The starting design was a 70-residue minibinder that lay against its target, an MGMT family protein from Chloroflexota, mainly through its first and third helices.

Target sequence: MSSGFFERVYRLVSQVPAGRVTSYGAIAREAGGGAAAARSVGWALRALPIDRAERVPWWRVVSAKGEIRFAPNSPEAEAQRARLEAEGIRFETTGRIDLARFGWP

Starting design: HNHRKMTPAEKAESVQIMREAYEDFPGGMTKENQKLARQLIAEAKNLKSDPEADFEAIVMRFIKVLKGEN

Modelled complex:
Amino acid sequence: MSSGFFERVYRLVSQVPAGRVTSYGAIAREAGGGAAAARSVGWALRALPIDRAERVPWWRVVSAKGEIRFAPNSPEAEAQRARLEAEGIRFETTGRIDLARFGWP
Amino acid sequence: HNHRKMTPAEKAESVQIMREAYEDFPGGMTKENQKLARQLIAEAKNLKSDPEADFEAIVMRFIKVLKGEN
Repeated sequence: MSSGFFERVYRLVSQVPAGRVTSYGAIAREAGGGAAAARSVGWALRALPIDRAERVPWWRVVSAKGEIRFAPNSPEAEAQRARLEAEGIRFETTGRIDLARFGWP
Repeated sequence: HNHRKMTPAEKAESVQIMREAYEDFPGGMTKENQKLARQLIAEAKNLKSDPEADFEAIVMRFIKVLKGEN
């Protein structure tokens, strides 16, 4: 019994430890996605049911440049930043996370 | 945010991903939302070859229906 793409994303994202981040593209490659893979990781995380959103660490997924993908200063962006900072992530003045330092694996 | 146009291959894969997400959904969706989700999958399938269709909007509506946020 194989799981669908969304469930594979959730399982992979759940492996990212506190204080580290990964990218949509890295998750997509591990989930076995094709042409739409990175975009589809974004959709999978957006689709997280509310009762799973506290258990699947969606906030640990950022762009390949280390950026939060929600609009700047939106409630969603502020929530993601706050969760990452509480785990010890540091944002540079550009608003980016240094993936050489905080990227996972 | 990322507004690059989707290729036909990306659209075809997205339709399959939508079907998988619907089939794997654990339940709890109203019958009305189940019907709407199926309609959005069919709409995406019919429009995946149409370069003028806003395919990503169809996917975003589908996600809201899965979550009961419509």

The binder's first helix ran past the target's Phe5 and Phe6, with acidic side chains hydrogen bonding to the target backbone nearby and from Gly34 to Ala36. Its third helix covered the target's Trp43, Arg46 and Ala47. All the structures and binding outcomes here came from prediction, and none was measured. Each mutant was compared with the parent sequence, meaning the best design up to that point.

The first mutant changed Glu10 to Asn, Ser14 to Arg and Ala21 to His. These binder residues had rested against the target's Ala35 and Ala36, Trp43, and Phe6, respectively. The combination was expected to hurt binding. Asn10 kept only Ala36, and His21 stayed on Phe6. Arg14 hydrogen bonded to the backbone of Ala36 but brought a positive charge close to the target's Arg39. Repulsion may have contributed, though no single change could be blamed.

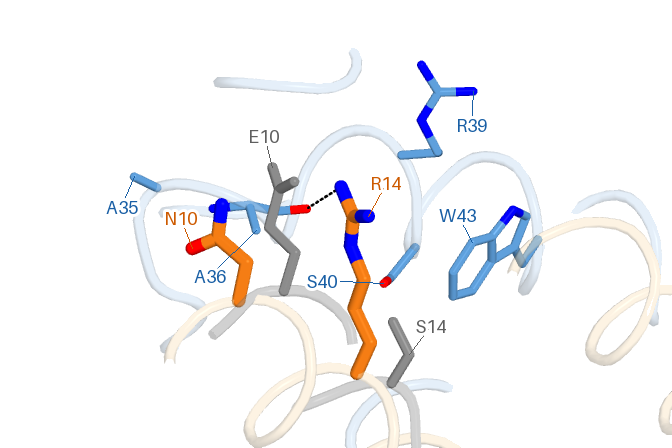
Ser14 to Arg and Glu10 to Asn near the target's Ala36, Arg39 and Trp43, with old side chains gray, new ones orange and target residues blue. Dashes in these pictures mark polar contacts in a single prediction; the description keeps to bonds found in a majority of the models.

Glu56, on the third helix, formed a salt bridge with the target's Arg39 and leaned on Trp43. Changing it to Tyr was predicted to leave binding about the same, so the parent sequence stayed. The tyrosine only grazed Trp43, while the binder's Glu52 took up a salt bridge with Arg39, perhaps compensating for the lost one.

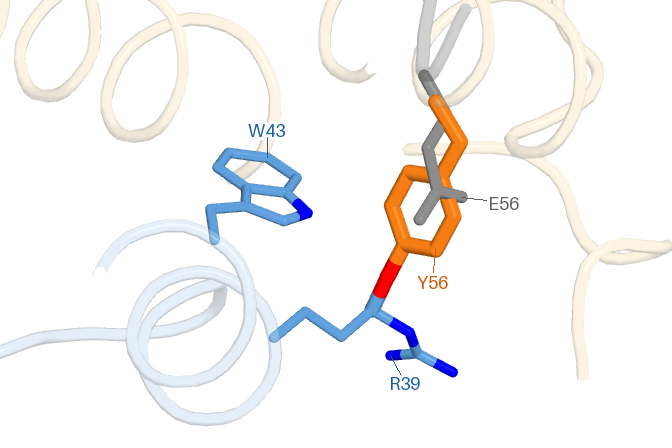
Glu56 to Tyr beside the target's Arg39 and Trp43.

Next came Ile63 to Phe, at a third-helix position nestled among the target's Trp43, Arg46 and Ala47. This was predicted to destabilize the complex severely, and the binder could no longer be placed reliably. A rigid aromatic ring was probably too bulky for the space that isoleucine had filled.

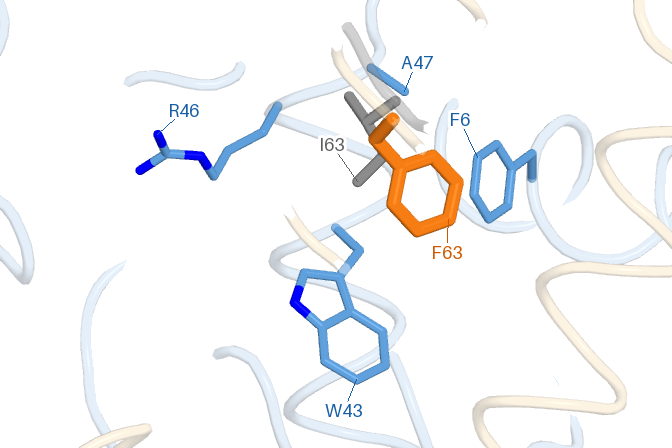
Ile63 to Phe among the target's Phe6, Trp43, Arg46 and Ala47.

One turn earlier, Val59 also sat against the target's Trp43, and it was changed to Thr. The mutant was expected to be a weaker binder. Threonine has nearly the same shape and kept the contact, but it swaps a methyl for a hydroxyl, which likely suited the greasy tryptophan ring less well.

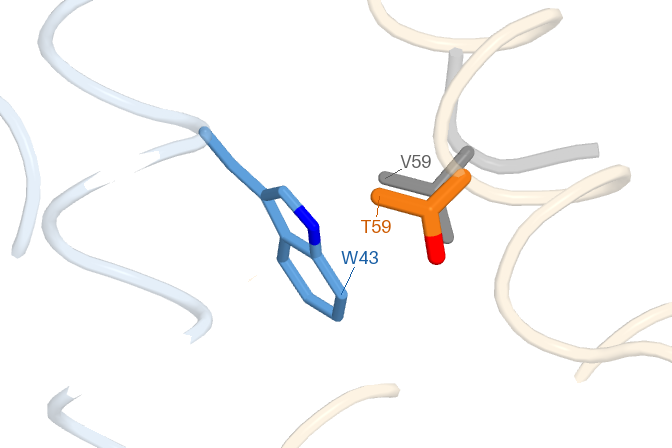
Val59 to Thr against the target's Trp43.

Pro51 to Arg altered a loop residue just before the third helix that had no lasting contact with the target. The change was predicted to stabilize the complex, and this mutant became the parent sequence. Arg51 made no steady contact either, but its neighbor Glu52 now formed a salt bridge with the target's Arg39. The binder's Ile17 also reached Ser40, while Met6 left Arg39 and Trp43. Removing the proline may have let the loop settle differently, although similar shifts had accompanied Glu56 to Tyr without a benefit.

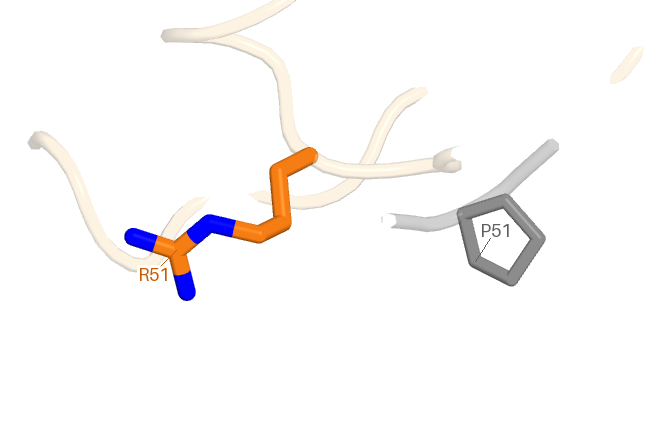
Pro51 to Arg, with the earlier binder overlaid on the mutant's pose and no target residue near enough to show.

Toward the end of the third helix, Leu66 just brushed the target's Phe6. Changing it to Val was expected to weaken binding, and the parent sequence was kept. The shorter side chain lost that contact. Valine also favors helices less than leucine does, so both reach and helix stability may have mattered.

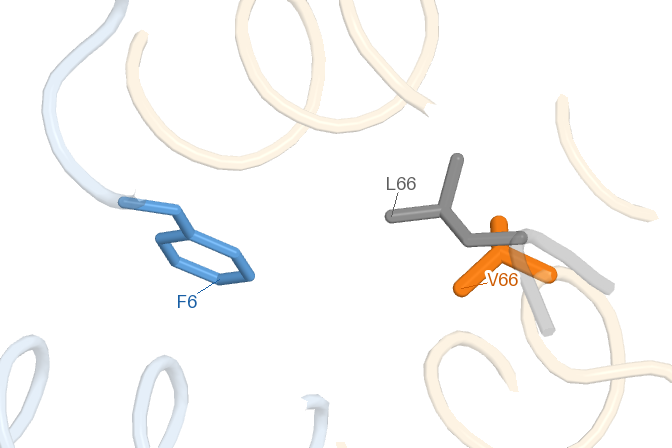
Leu66 to Val near the target's Phe6.

Another mutant combined Glu13 to Gly, Glu20 to Ala and Lys67 to Gly. Each old side chain had hydrogen bonded to the target backbone: Glu13 from Gly34 to Ala36, Glu20 at Phe5, and Lys67 at Arg46. A far weaker binder was expected, and no dependable pose emerged. None of the replacements could make those side-chain bonds, and the glycines may also have loosened their helices.

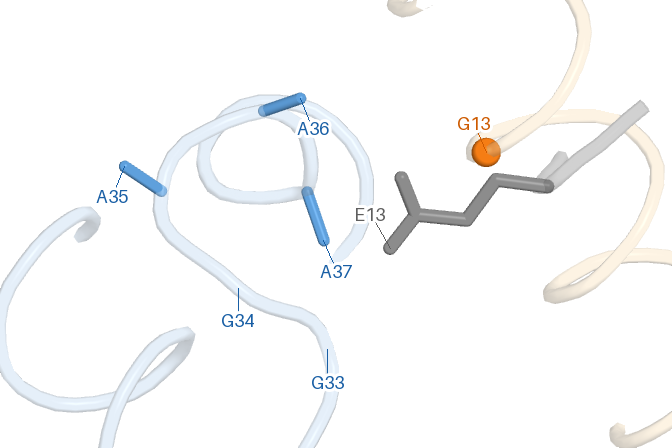
Glu13 to Gly beside the target's stretch from Gly33 to Ala37.

Arg4 to Trp, Glu20 to Val and Asp24 to Ser were then tried together. In the parent sequence, Arg4 lay near the like-charged Arg39 of the target, while Glu20 and Asp24 bonded to the backbone of Phe5 and Gly4. The set was expected to hurt binding badly. Trp4 and Ser24 had no steady contacts, and Val20 only skimmed Gly4. Backbone NH groups at the start of a helix, as here, make good partners for carboxylates, so losing the acids was a plausible cause.

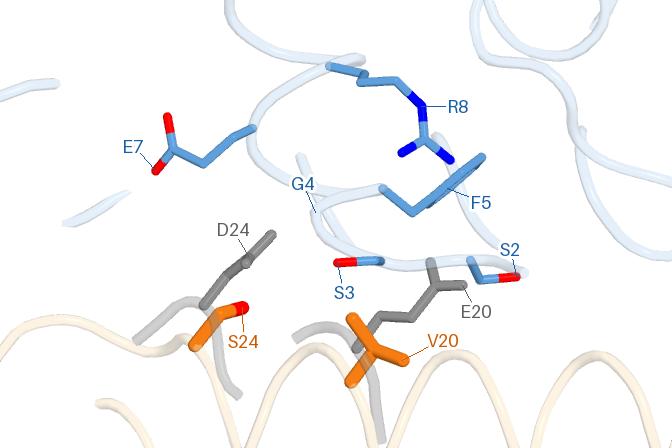
Asp24 to Ser and Glu20 to Val near the target's Gly4, Phe5 and Glu7.

The following mutant carried Glu13 to Lys, Glu20 to Ile and Phe55 to Leu. The glutamates had held their backbone hydrogen bonds, and Phe55 had lain against the target's Trp43. The prediction was a greatly destabilized complex, with no trustworthy placement of the binder. Neither lysine nor isoleucine can accept hydrogen bonds as glutamate does, which may explain much of the loss, though the part played by Leu55 was not separated out.

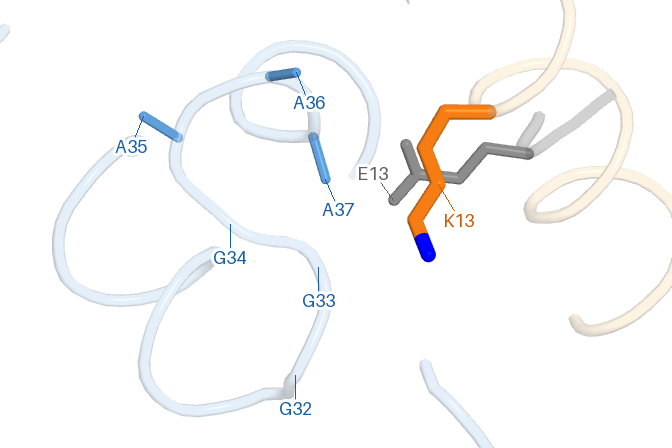
Glu13 to Lys facing the target's residues from Gly32 to Ala37.

Near the binder's N-terminus, His3 to Arg, Met6 to Leu and Pro8 to Lys replaced residues with no persistent hold on the target in the parent sequence. They were expected neither to help nor to hurt, and were not kept. The new side chains also stayed clear, suggesting a tolerant region, and a new hydrogen bond from Glu56 to the target's Trp43 brought no evident gain.

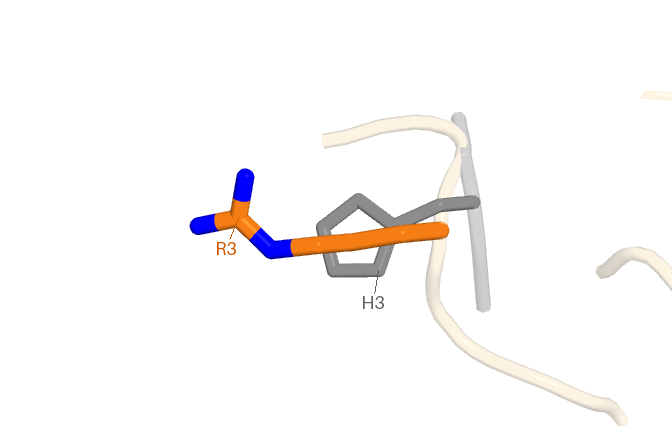
His3 to Arg, with no target residue close enough to draw.

On the first helix, Ile17 to Gln was combined with Glu20 to Asp and Asp24 to Glu. Ile17 had touched the target's Phe5, Phe6 and Ser40, and the acids had bonded to the backbone of Phe5 and Gly4. This mutant was expected to bind more weakly. Gln17 hydrogen bonded to Ser40 but gave up Phe6, and the shorter Asp20 lost its bond to Phe5. Glu24 kept the bond to Gly4 but approached the target's negatively charged Glu7. Preserving charge was apparently not enough when length and hydrophobic packing changed too.

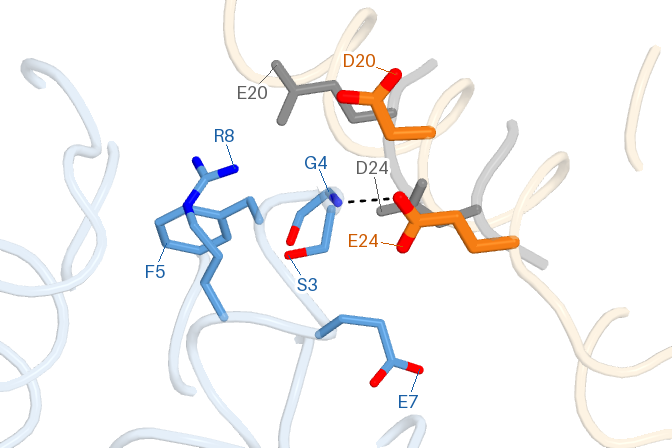
Asp24 to Glu and Glu20 to Asp around the target's Gly4, Phe5 and Glu7.

Glu56 to Gln removed the charge from a residue that, in this parent sequence, only lightly touched the target's Trp43. Predicted binding was essentially unchanged, and the change was set aside. Glutamine made the same faint contact. Together with the tyrosine result, this suggested that position 56 had little need of an acid.

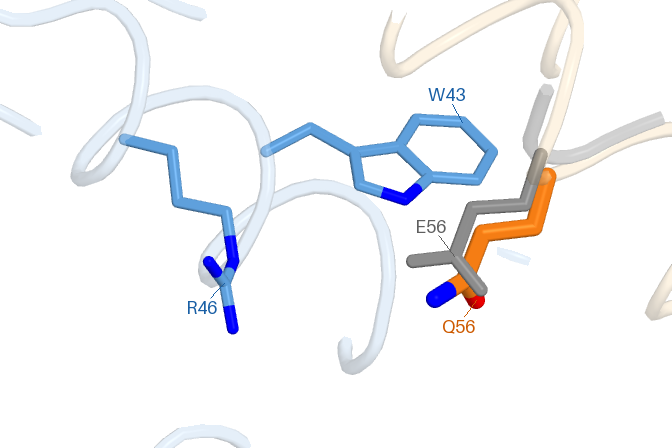
Glu56 to Gln near the target's Trp43 and Arg46.

Leu66, with its glancing contact to the target's Phe6, was next changed to Tyr. The complex was predicted to be about as stable as before, so leucine remained. The ring settled against both Phe6 and Ala47. There seemed to be room for a larger residue here, but the added contact earned no clear advantage.

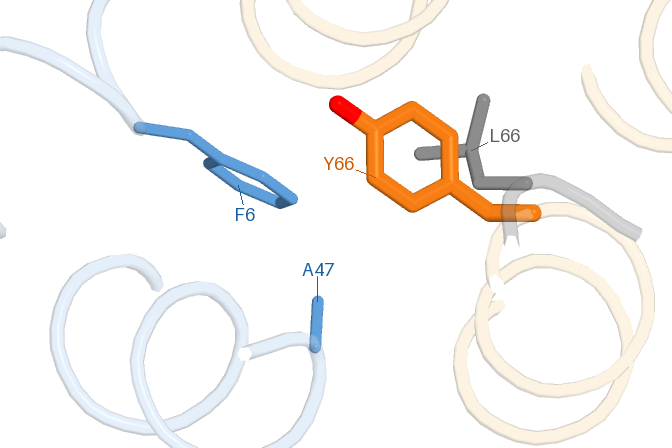
Leu66 to Tyr beside the target's Phe6 and Ala47.

Ala21 to Val enlarged a first-helix residue sitting directly on the target's Phe6. It was predicted to destabilize the complex sharply. Val21 still touched Phe6, but the binder's Ile17 lost its contact with that ring, Glu10 left Ala35, and Glu52 packed less closely with Arg39. The extra bulk probably wedged the helix away, a reading consistent with the earlier mutant containing His21.

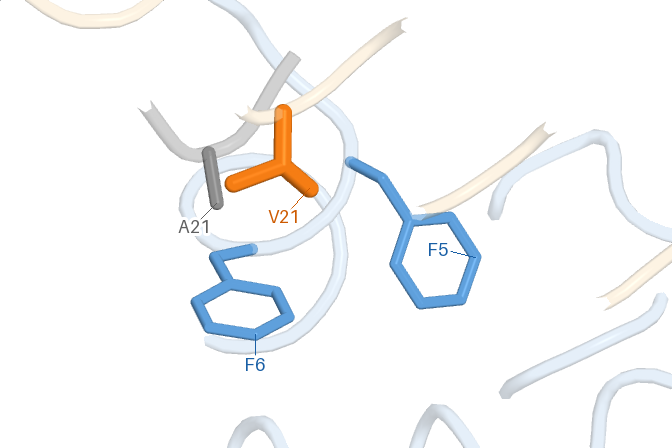
Ala21 to Val against the target's Phe5 and Phe6.

Ile63 to Val trimmed a carbon from the side chain lying among the target's Trp43, Arg46 and Ala47. The change was expected to hurt binding. Valine kept Arg46 and Ala47 but no longer reached Trp43. With phenylalanine apparently too large and valine too short, isoleucine looked closely matched to this space.

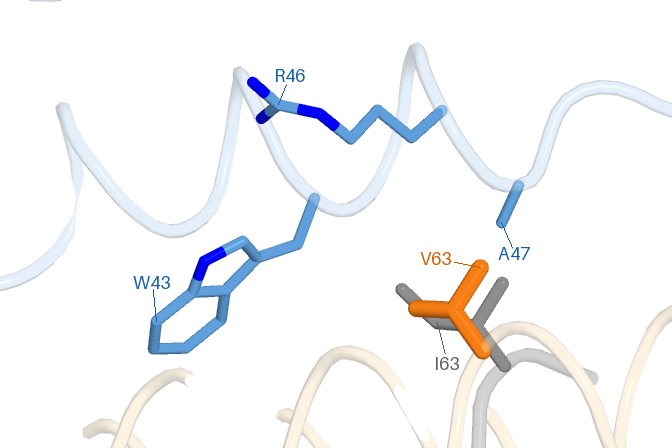
Ile63 to Val among the target's Trp43, Arg46 and Ala47.

In the loop after the second helix, Lys48 had no regular contact with the target and was changed to Pro. A weaker binder was expected. The proline also stayed away from the target, while Glu52 lost its packing against Arg39 and Glu56 gained a hydrogen bond to Trp43. These small shifts did not clearly explain the result.

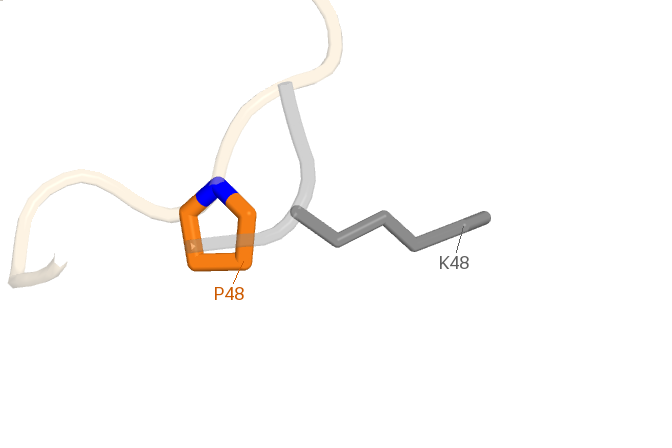
Lys48 to Pro, with no target residue within drawing range.

Glu13 to His, Ala21 to Ile and Glu52 to Lys came as a group. The old residues had engaged the target's backbone from Gly34 to Ala36, its Phe6 and its Arg39, respectively. They were replaced at a heavy predicted cost to the stability of the complex, and the binder's position became uncertain. Each change was a plausible cause: one removed a backbone-binding carboxylate, one crowded Phe6, and one put a positive charge where an acid had paired with arginine.

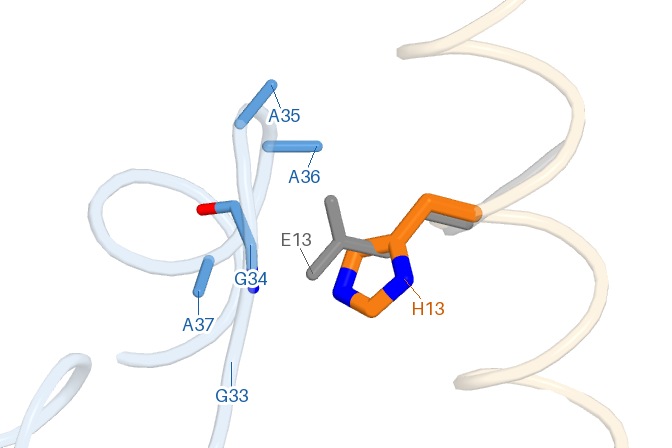
Glu13 to His beside the target's Gly33 to Ala37, with the mutant overlaid on the parent sequence's pose.

Pro26 to Lys, at the end of the first helix, was joined by Lys45 to Ala in the second helix and Lys48 to Pro in the following loop. None of the old residues had steadily touched the target. This mutant was expected to be a much stronger binder and became the parent sequence. The new residues made no steady contacts either, but the binder's Phe25 now lay against the target's Ala47 and Pro49. The gain came despite Glu52 losing its salt bridge to Arg39, Glu13 packing less on Ala36, and Asp24 nearing the target's Glu7. Replacing Pro26 may have freed Phe25 to reach the target, but that change was never tested alone. Since Lys48 to Pro was predicted to hurt by itself, the benefit presumably came from the other changes or from the combination.

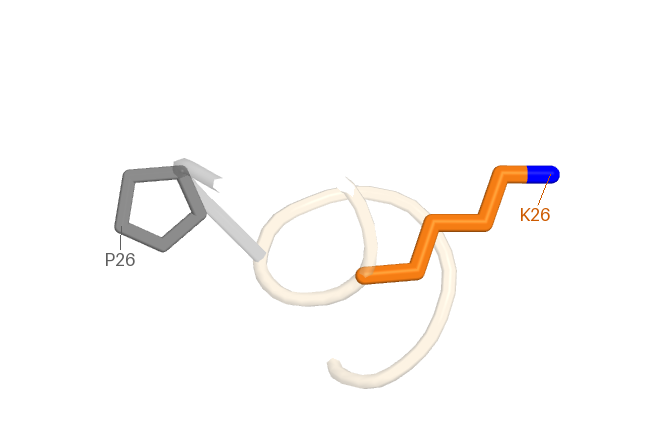
Pro26 to Lys, with the earlier binder overlaid on the mutant's pose and no target residue close enough to show.

That mutant was the best design overall, carrying Pro26 to Lys, Lys45 to Ala, Lys48 to Pro and Pro51 to Arg. It had a confidently modelled interface and was predicted to bind far more strongly than the starting design.

Final design: HNHRKMTPAEKAESVQIMREAYEDFKGGMTKENQKLARQLIAEAANLPSDREADFEAIVMRFIKVLKGEN

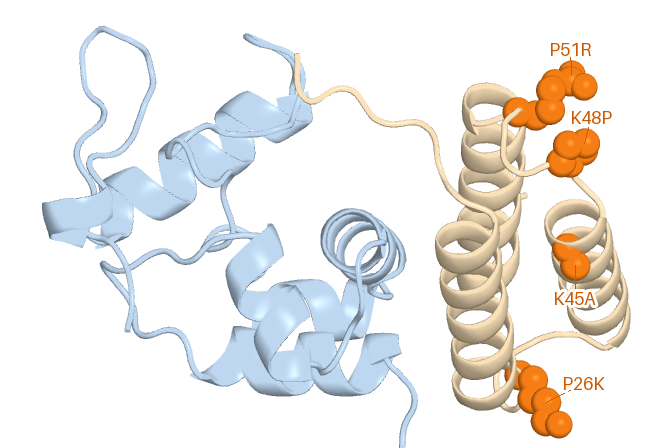
The final complex, with the target pale blue, the binder pale orange and the side chains that differ from the start as orange spheres.

For this target, the predictions favored closely fitted hydrophobic side chains: the binder's Val59 and Ile63, alongside Met60, over the target's Trp43, and Ile17 with a small Ala21 against Phe5 and Phe6. The best design added Phe25 against Ala47 and Pro49. They also favored polar partners for the target's exposed backbone, namely Glu13 at Gly34 and Ala36, Glu20 at Phe5, Asp24 at Gly4 and Lys67 at Arg46, although these were only ever changed in groups. Position 56 and the N-terminal region were tolerant, and a salt bridge to Arg39 appeared dispensable. The predictions argued against bulk at position 21, a polar residue at 59, a larger or smaller one at 63, valine at 66, and stripping the acids from the first helix. Both predicted gains came from leaving the contact residues intact and changing positions that did not themselves touch the target.